# Tuning an antibody Fv against a conjugal transfer protein

The target is a conjugal transfer protein from Ligilactobacillus aviarius.

Target sequence, possibly a single domain: MLNNQSRKKGGYSLECTQKYVNPTGIFTYCGVMPEPVREYVDGKYTDRILANKVYVMQDTPDSKQNPICVKVLQPNLQELQFGQKLTFDNLLACEFFSGNRKDVYFKADNLHLKEAK

Starting Fv, numbered sequentially along each chain: VH: DVQLQESGPSLVKPSQTLSLTCSVTGDSISSRAWSWIRKFPGNRLEYMGYVSYSGSTSYNPSLKSRISITRDTSKNQYYLDLNSVTTEDTATYYCANGYLEYWGQGTLVTVSA VL: DIVLTQSPATLSVTPGNSVSLSCRASQSIVFFLHWYQQKSHESPRLLIKYASKRESGIPSRFRGRGRGTRFRLSINSVETEDFGMYFCQQVMGGTTTFGGGTKLEIK

Every statement about binding rests on a predicted interface, so structures and outcomes alike are computed rather than measured.

## 1. VH Y50E

In our computational screen, VH Y50E is predicted to weaken binding greatly. In the parent, this CDR-H2 tyrosine rests against target M33, whereas the mutant cannot be placed reliably on the target. Glutamate probably fails because it offers a charge where the nonpolar methionine had an aromatic surface. The starting design remains the parent.

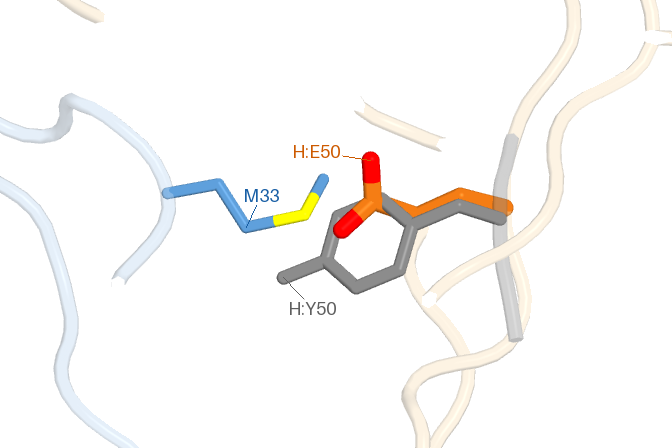
VH Y50E beside target M33, with the old side chain in gray, the new one in orange and the target in blue. Here and below, any dashes link polar atoms that lie close in one sampled model; the text follows the consensus of the predictions, so the two can differ.

## 2. VH R32E

Relative to the parent, VH R32E strengthens the predicted association with the target. The CDR-H1 arginine lies close to target R38, putting two positive charges together. The glutamate makes no lasting contact here, and VH Y99 loses a hydrogen bond to the backbone of target M33, so the gain likely comes from relieving repulsion. This mutant becomes the parent.

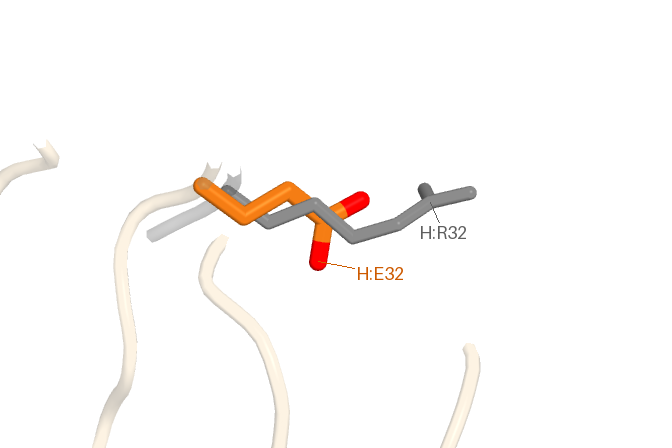
VH R32E, with no target residue near enough to be drawn.

## 3. VH D27Y, VL V30Y and VL V91P

Given VH D27Y, VL V30Y and VL V91P, the Fv is expected to bind about as well as before. In CDR-H1, Y27 trades a salt bridge to target R38 for a hydrogen bond, while removing a negative charge near target D47. In CDR-L1, Y30 keeps the contact with target P67 and reaches target M57. In CDR-L3, proline only grazes target G31 and V32, as valine does. These effects may be small or may cancel, and the parent stays.

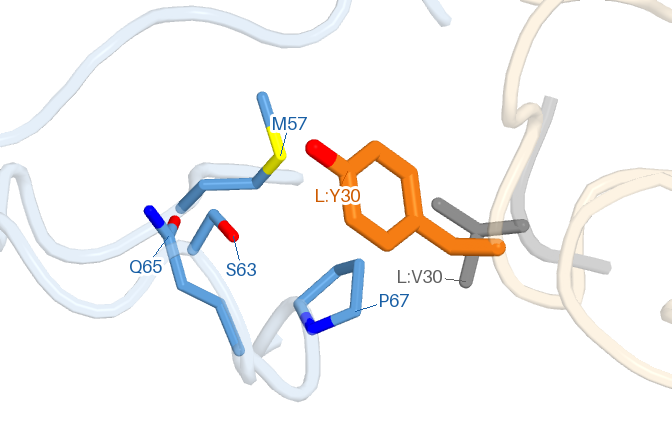
VL V30Y with target M57, S63, Q65 and P67.

## 4. VH E32R, VL V30S and VL M92Y

Our screen predicts that VH E32R, VL V30S and VL M92Y together weaken binding sharply. No dependable complex emerges, so only earlier contacts offer clues. Arginine presumably restores the repulsion with target R38, serine offers target P67 less nonpolar surface, and a rigid tyrosine may not fit where the flexible CDR-L3 methionine meets target F82. Their shares cannot be separated, and none is kept.

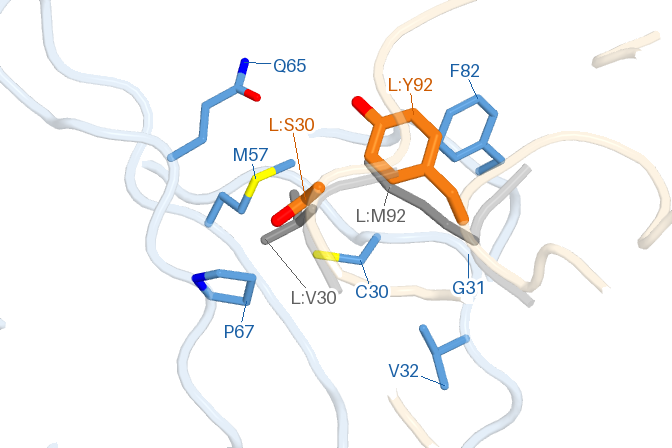
VL M92Y and V30S laid onto the parent's pose, near target residues including C30, P67 and F82.

## 5. VL Y50M

Compared with the parent, VL Y50M leaves the modelled association about the same. Both tyrosine and methionine at this CDR-L2 position lie against target Y55. The contact therefore seems to need a sizeable nonpolar surface more than a ring or hydroxyl. The parent keeps its tyrosine.

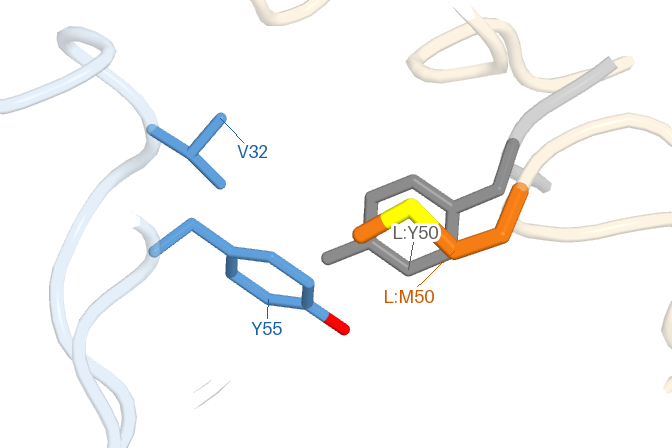
VL Y50M with target V32 and Y55.

## 6. VL V30Y

With VL V30Y alone, the Fv is expected to bind much as the parent does. The larger side chain spans target M57 and P67, where valine meets only P67. Elsewhere, VL F31 gains contact with target Y55, and VL G93 forms a backbone-to-backbone hydrogen bond with target C30. Added contacts do not guarantee better predicted binding, and the parent is unchanged.

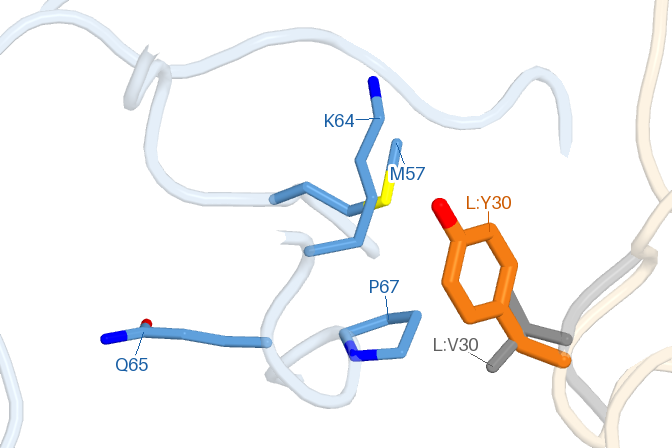
VL V30Y with target M57, K64, Q65 and P67.

## 7. VH Y53F, VH S56W and VL Y50T

In the screen, VH Y53F, VH S56W and VL Y50T are predicted to weaken binding severely. In CDR-H2, F53 still touches target P36 and I49, but the tyrosine's hydrogen bonds to target N52 and the P75 backbone are gone. VH W56 leans on target E79 in place of the serine's hydrogen bond, and the short VL T50 loses target Y55.

New contacts from VH S31 to target D47 and from VL M92 to target C30 evidently do not compensate. Any of the changes could contribute, and all are dropped.

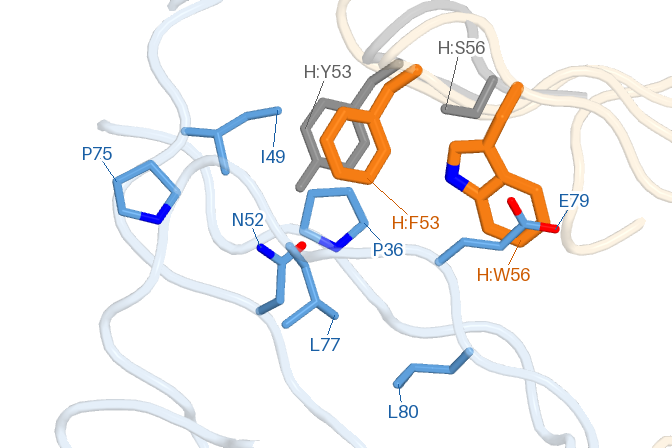
VH Y53F and S56W among target residues including P36, I49, N52, P75 and E79.

## 8. VH Y99H, VL Y50E and VL G93P

Relative to the parent, VH Y99H, VL Y50E and VL G93P greatly weaken the computed association. The mutant has no trustworthy binding geometry. In the parent, Y99 of CDR-H3 covers target M33 and E35 and hydrogen-bonds to the target backbone at P34 and E35, a reach histidine may lack. Glutamate would put charge beside target Y55, and proline could distort CDR-L3 near target F82. No single cause is isolated, and the parent stands.

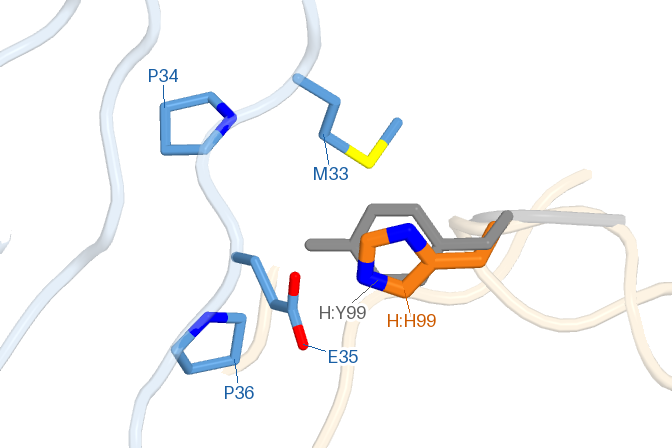
VH Y99H laid onto the parent's pose, with target M33, P34, E35 and P36.

## 9. VL S28E, F31N and Y50G

If the Fv receives VL S28E, F31N and Y50G, it is predicted to bind far worse. Its position on the target becomes uncertain. VL S28 only brushes target Q65 in the parent, but VL F31 and Y50 sit against target P67 and Y55, respectively. Removing both aromatic rings plausibly strips away useful nonpolar contact. The changes are discarded.

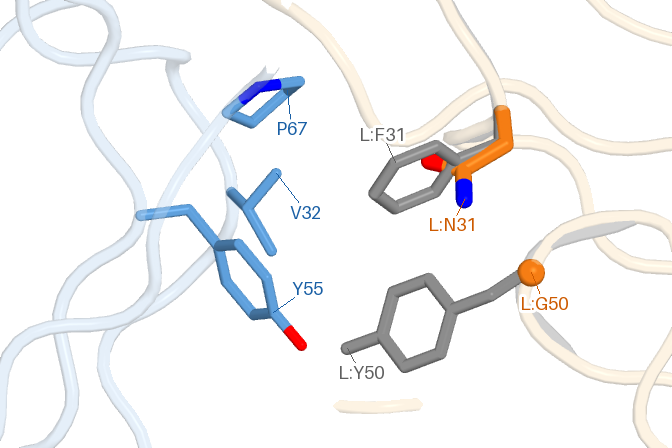
VL F31N and Y50G laid onto the parent's pose, with target V32, Y55 and P67.

## 10. VH S56G

Our screen predicts that VH S56G leaves binding essentially unchanged. Glycine gives up the CDR-H2 serine's hydrogen bond to target E79 and makes no stable contact in return. That bond appears dispensable, perhaps because water can replace it, so its loss alone is unlikely to explain mutant 7. The serine stays.

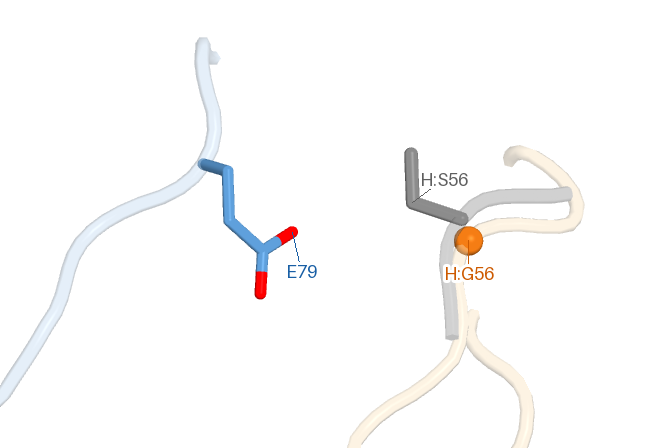
VH S56G beside target E79.

## 11. VL G93I

Set against the parent, VL G93I makes the predicted association far weaker. The CDR-L3 glycine scarcely meets target F82, yet with isoleucine no convincing complex forms. There may be no room for a branched side chain, or the loop may need a backbone shape that favors glycine. A residue with little contact can still matter greatly, and the glycine is retained.

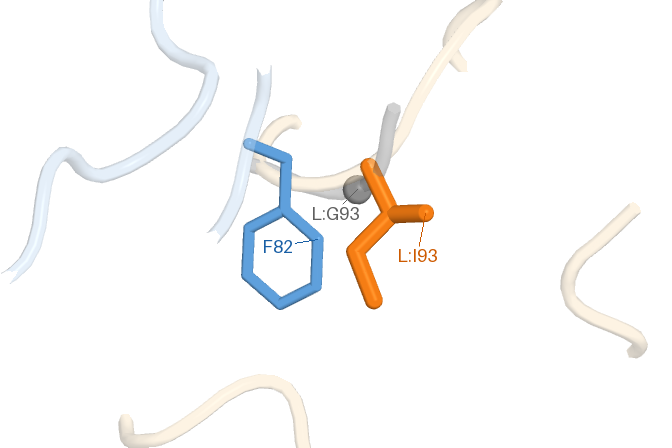
VL G93I beside target F82.

## 12. VH S31Y, VH Y53T and VL G93V

Carrying VH S31Y, VH Y53T and VL G93V, the Fv is expected to bind much more poorly. The mutant cannot be positioned with confidence. Valine may repeat the problem of isoleucine at VL 93. Tyrosine could also crowd target R38, and threonine is probably too short to match the contacts of VH Y53 with target P36, I49, N52 and P75. The parent is kept.

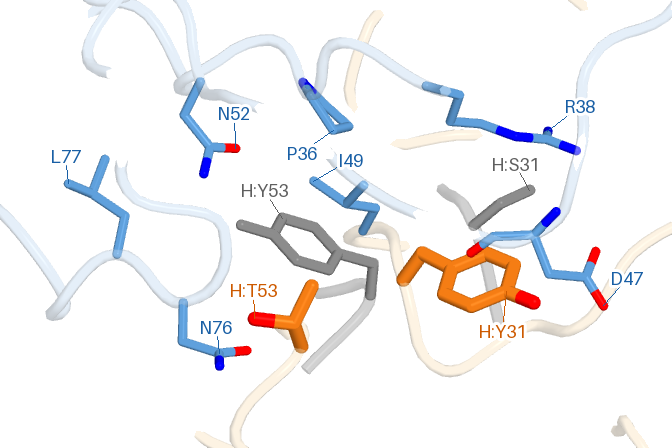
VH S31Y and Y53T among target residues including P36, R38, D47, I49 and N52.

## 13. VH S28T, VL F31Y and VL G93S

In our screen, VH S28T, VL F31Y and VL G93S are predicted to weaken binding greatly. The contacts do not explain this. In CDR-H1, T28 turns a glancing contact with target D47 into a closer, hydrogen-bonded one, while VL Y31 keeps target P67 and VL S93 settles against target F82. Losing the glycine is a reasonable suspect given mutant 11, though unproven. The parent does not change.

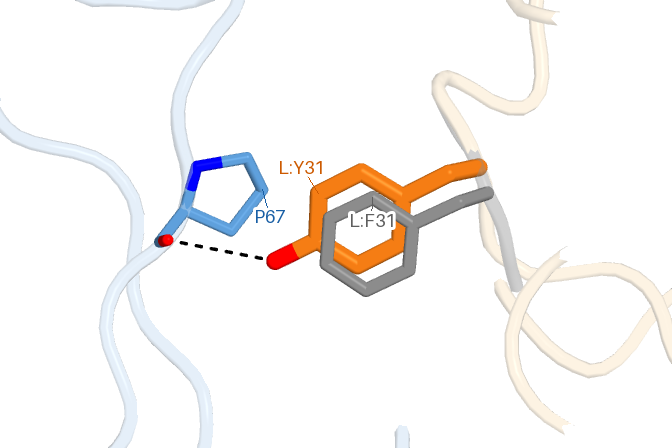
VL F31Y beside target P67.

## 14. VL V30Y, F32L and Y50M

Relative to the parent, VL V30Y, F32L and Y50M strengthen the modelled association. VL Y30 adds target M57, and VL M50 holds target Y55. In CDR-L1, L32 keeps target V32, Y55 and P67 but gives up target C30, whose backbone now hydrogen-bonds to that of VL G93. VL F31 also gains target Y55, and VH Y99 gains target P36.

Since V30Y and Y50M are each neutral alone, the smaller leucine may help its neighbors settle. F32L is not tested alone, however, so the credit belongs to the combination, which becomes the parent.

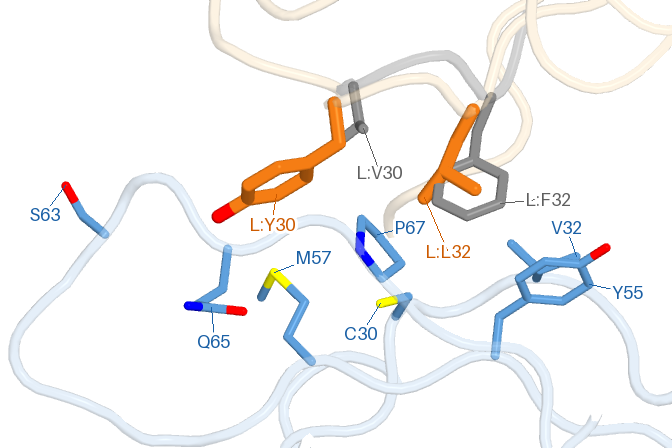
VL F32L and V30Y among target residues including C30, V32, Y55, M57 and P67.

## 15. VH D27Y, VL F31Y and VL V91P

If the Fv is given VH D27Y, VL F31Y and VL V91P, it is predicted to bind better. VH Y27 lies against target R38 and removes the negative charge near target D47, while VH E32 takes over the salt bridge to R38. VL Y31 keeps target Y55, N66 and P67 and adds a hydrogen bond to the P67 backbone. VL P91 meets target V32 more fully than valine does.

CDR-H2 contacts shift too: VH S52 hydrogen-bonds to target E79, and VH Y53 to the backbone of target Q78. In exchange, Y53 loses target I49 and its hydrogen bond to target N52, and VH S31 no longer rests on target R38. All three changes appear in earlier mutants that bring no gain, which suggests their value depends on context. They are carried forward together.

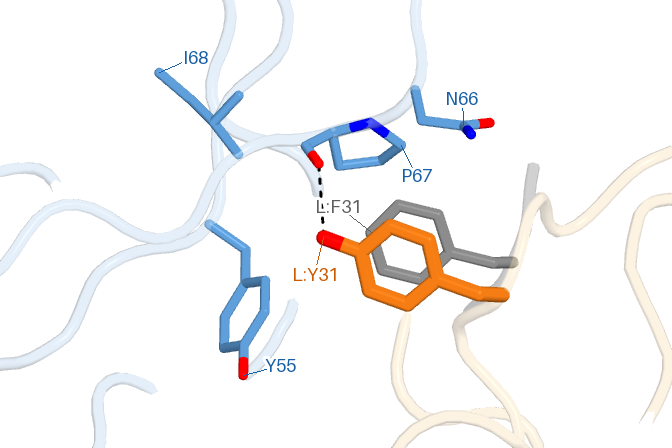
VL F31Y with target Y55, N66, P67 and I68.

## The resulting design

Mutant 15 is the best overall, combining VH D27Y and R32E with VL V30Y, F31Y, F32L, Y50M and V91P. It is predicted to bind far better than the starting Fv, although confidence in its modelled interface is moderate.

Final sequences: VH: DVQLQESGPSLVKPSQTLSLTCSVTGYSISSEAWSWIRKFPGNRLEYMGYVSYSGSTSYNPSLKSRISITRDTSKNQYYLDLNSVTTEDTATYYCANGYLEYWGQGTLVTVSA VL: DIVLTQSPATLSVTPGNSVSLSCRASQSIYYLLHWYQQKSHESPRLLIKMASKRESGIPSRFRGRGRGTRFRLSINSVETEDFGMYFCQQPMGGTTTFGGGTKLEIK

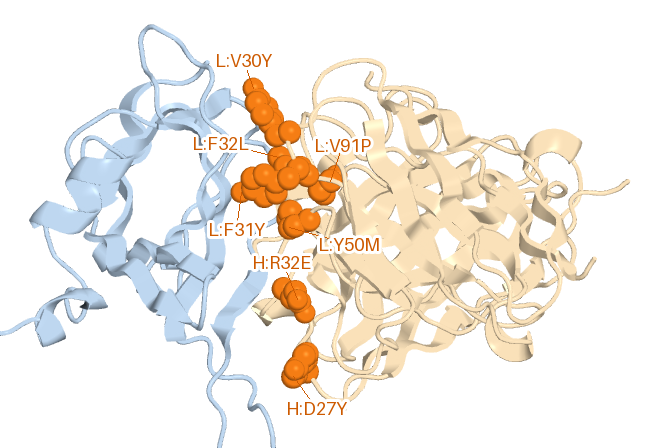
The whole final complex, with the target in pale blue, the Fv in pale orange and the side chains that differ from the start as orange spheres.

## What this target wants from a binder

In VH, the predictions favor glutamate over arginine at position 32, near target R38. They also favor tyrosines at VH 50 and 99 against target M33 and its neighbors, and at VH 53 for hydrogen bonds to the target backbone. Of these tyrosines, only position 50 is tested alone. Serines at VH 52 and 54 hydrogen-bond to target E79 in the final model, while the side chain at VH 56 seems optional.

In VL, the predictions favor aromatic and nonpolar side chains over target V32, Y55, M57 and P67, supplied jointly by VL Y30, Y31, L32, M50 and P91. VL 93 is best left as glycine, since every mutant replacing it is predicted to bind far worse.

The clearest things to avoid are a positive charge facing target R38, an acid at VH 50 and bulk at VL 93. Small or charged residues at VL 50 also look unfavorable, though that evidence comes only from combined changes.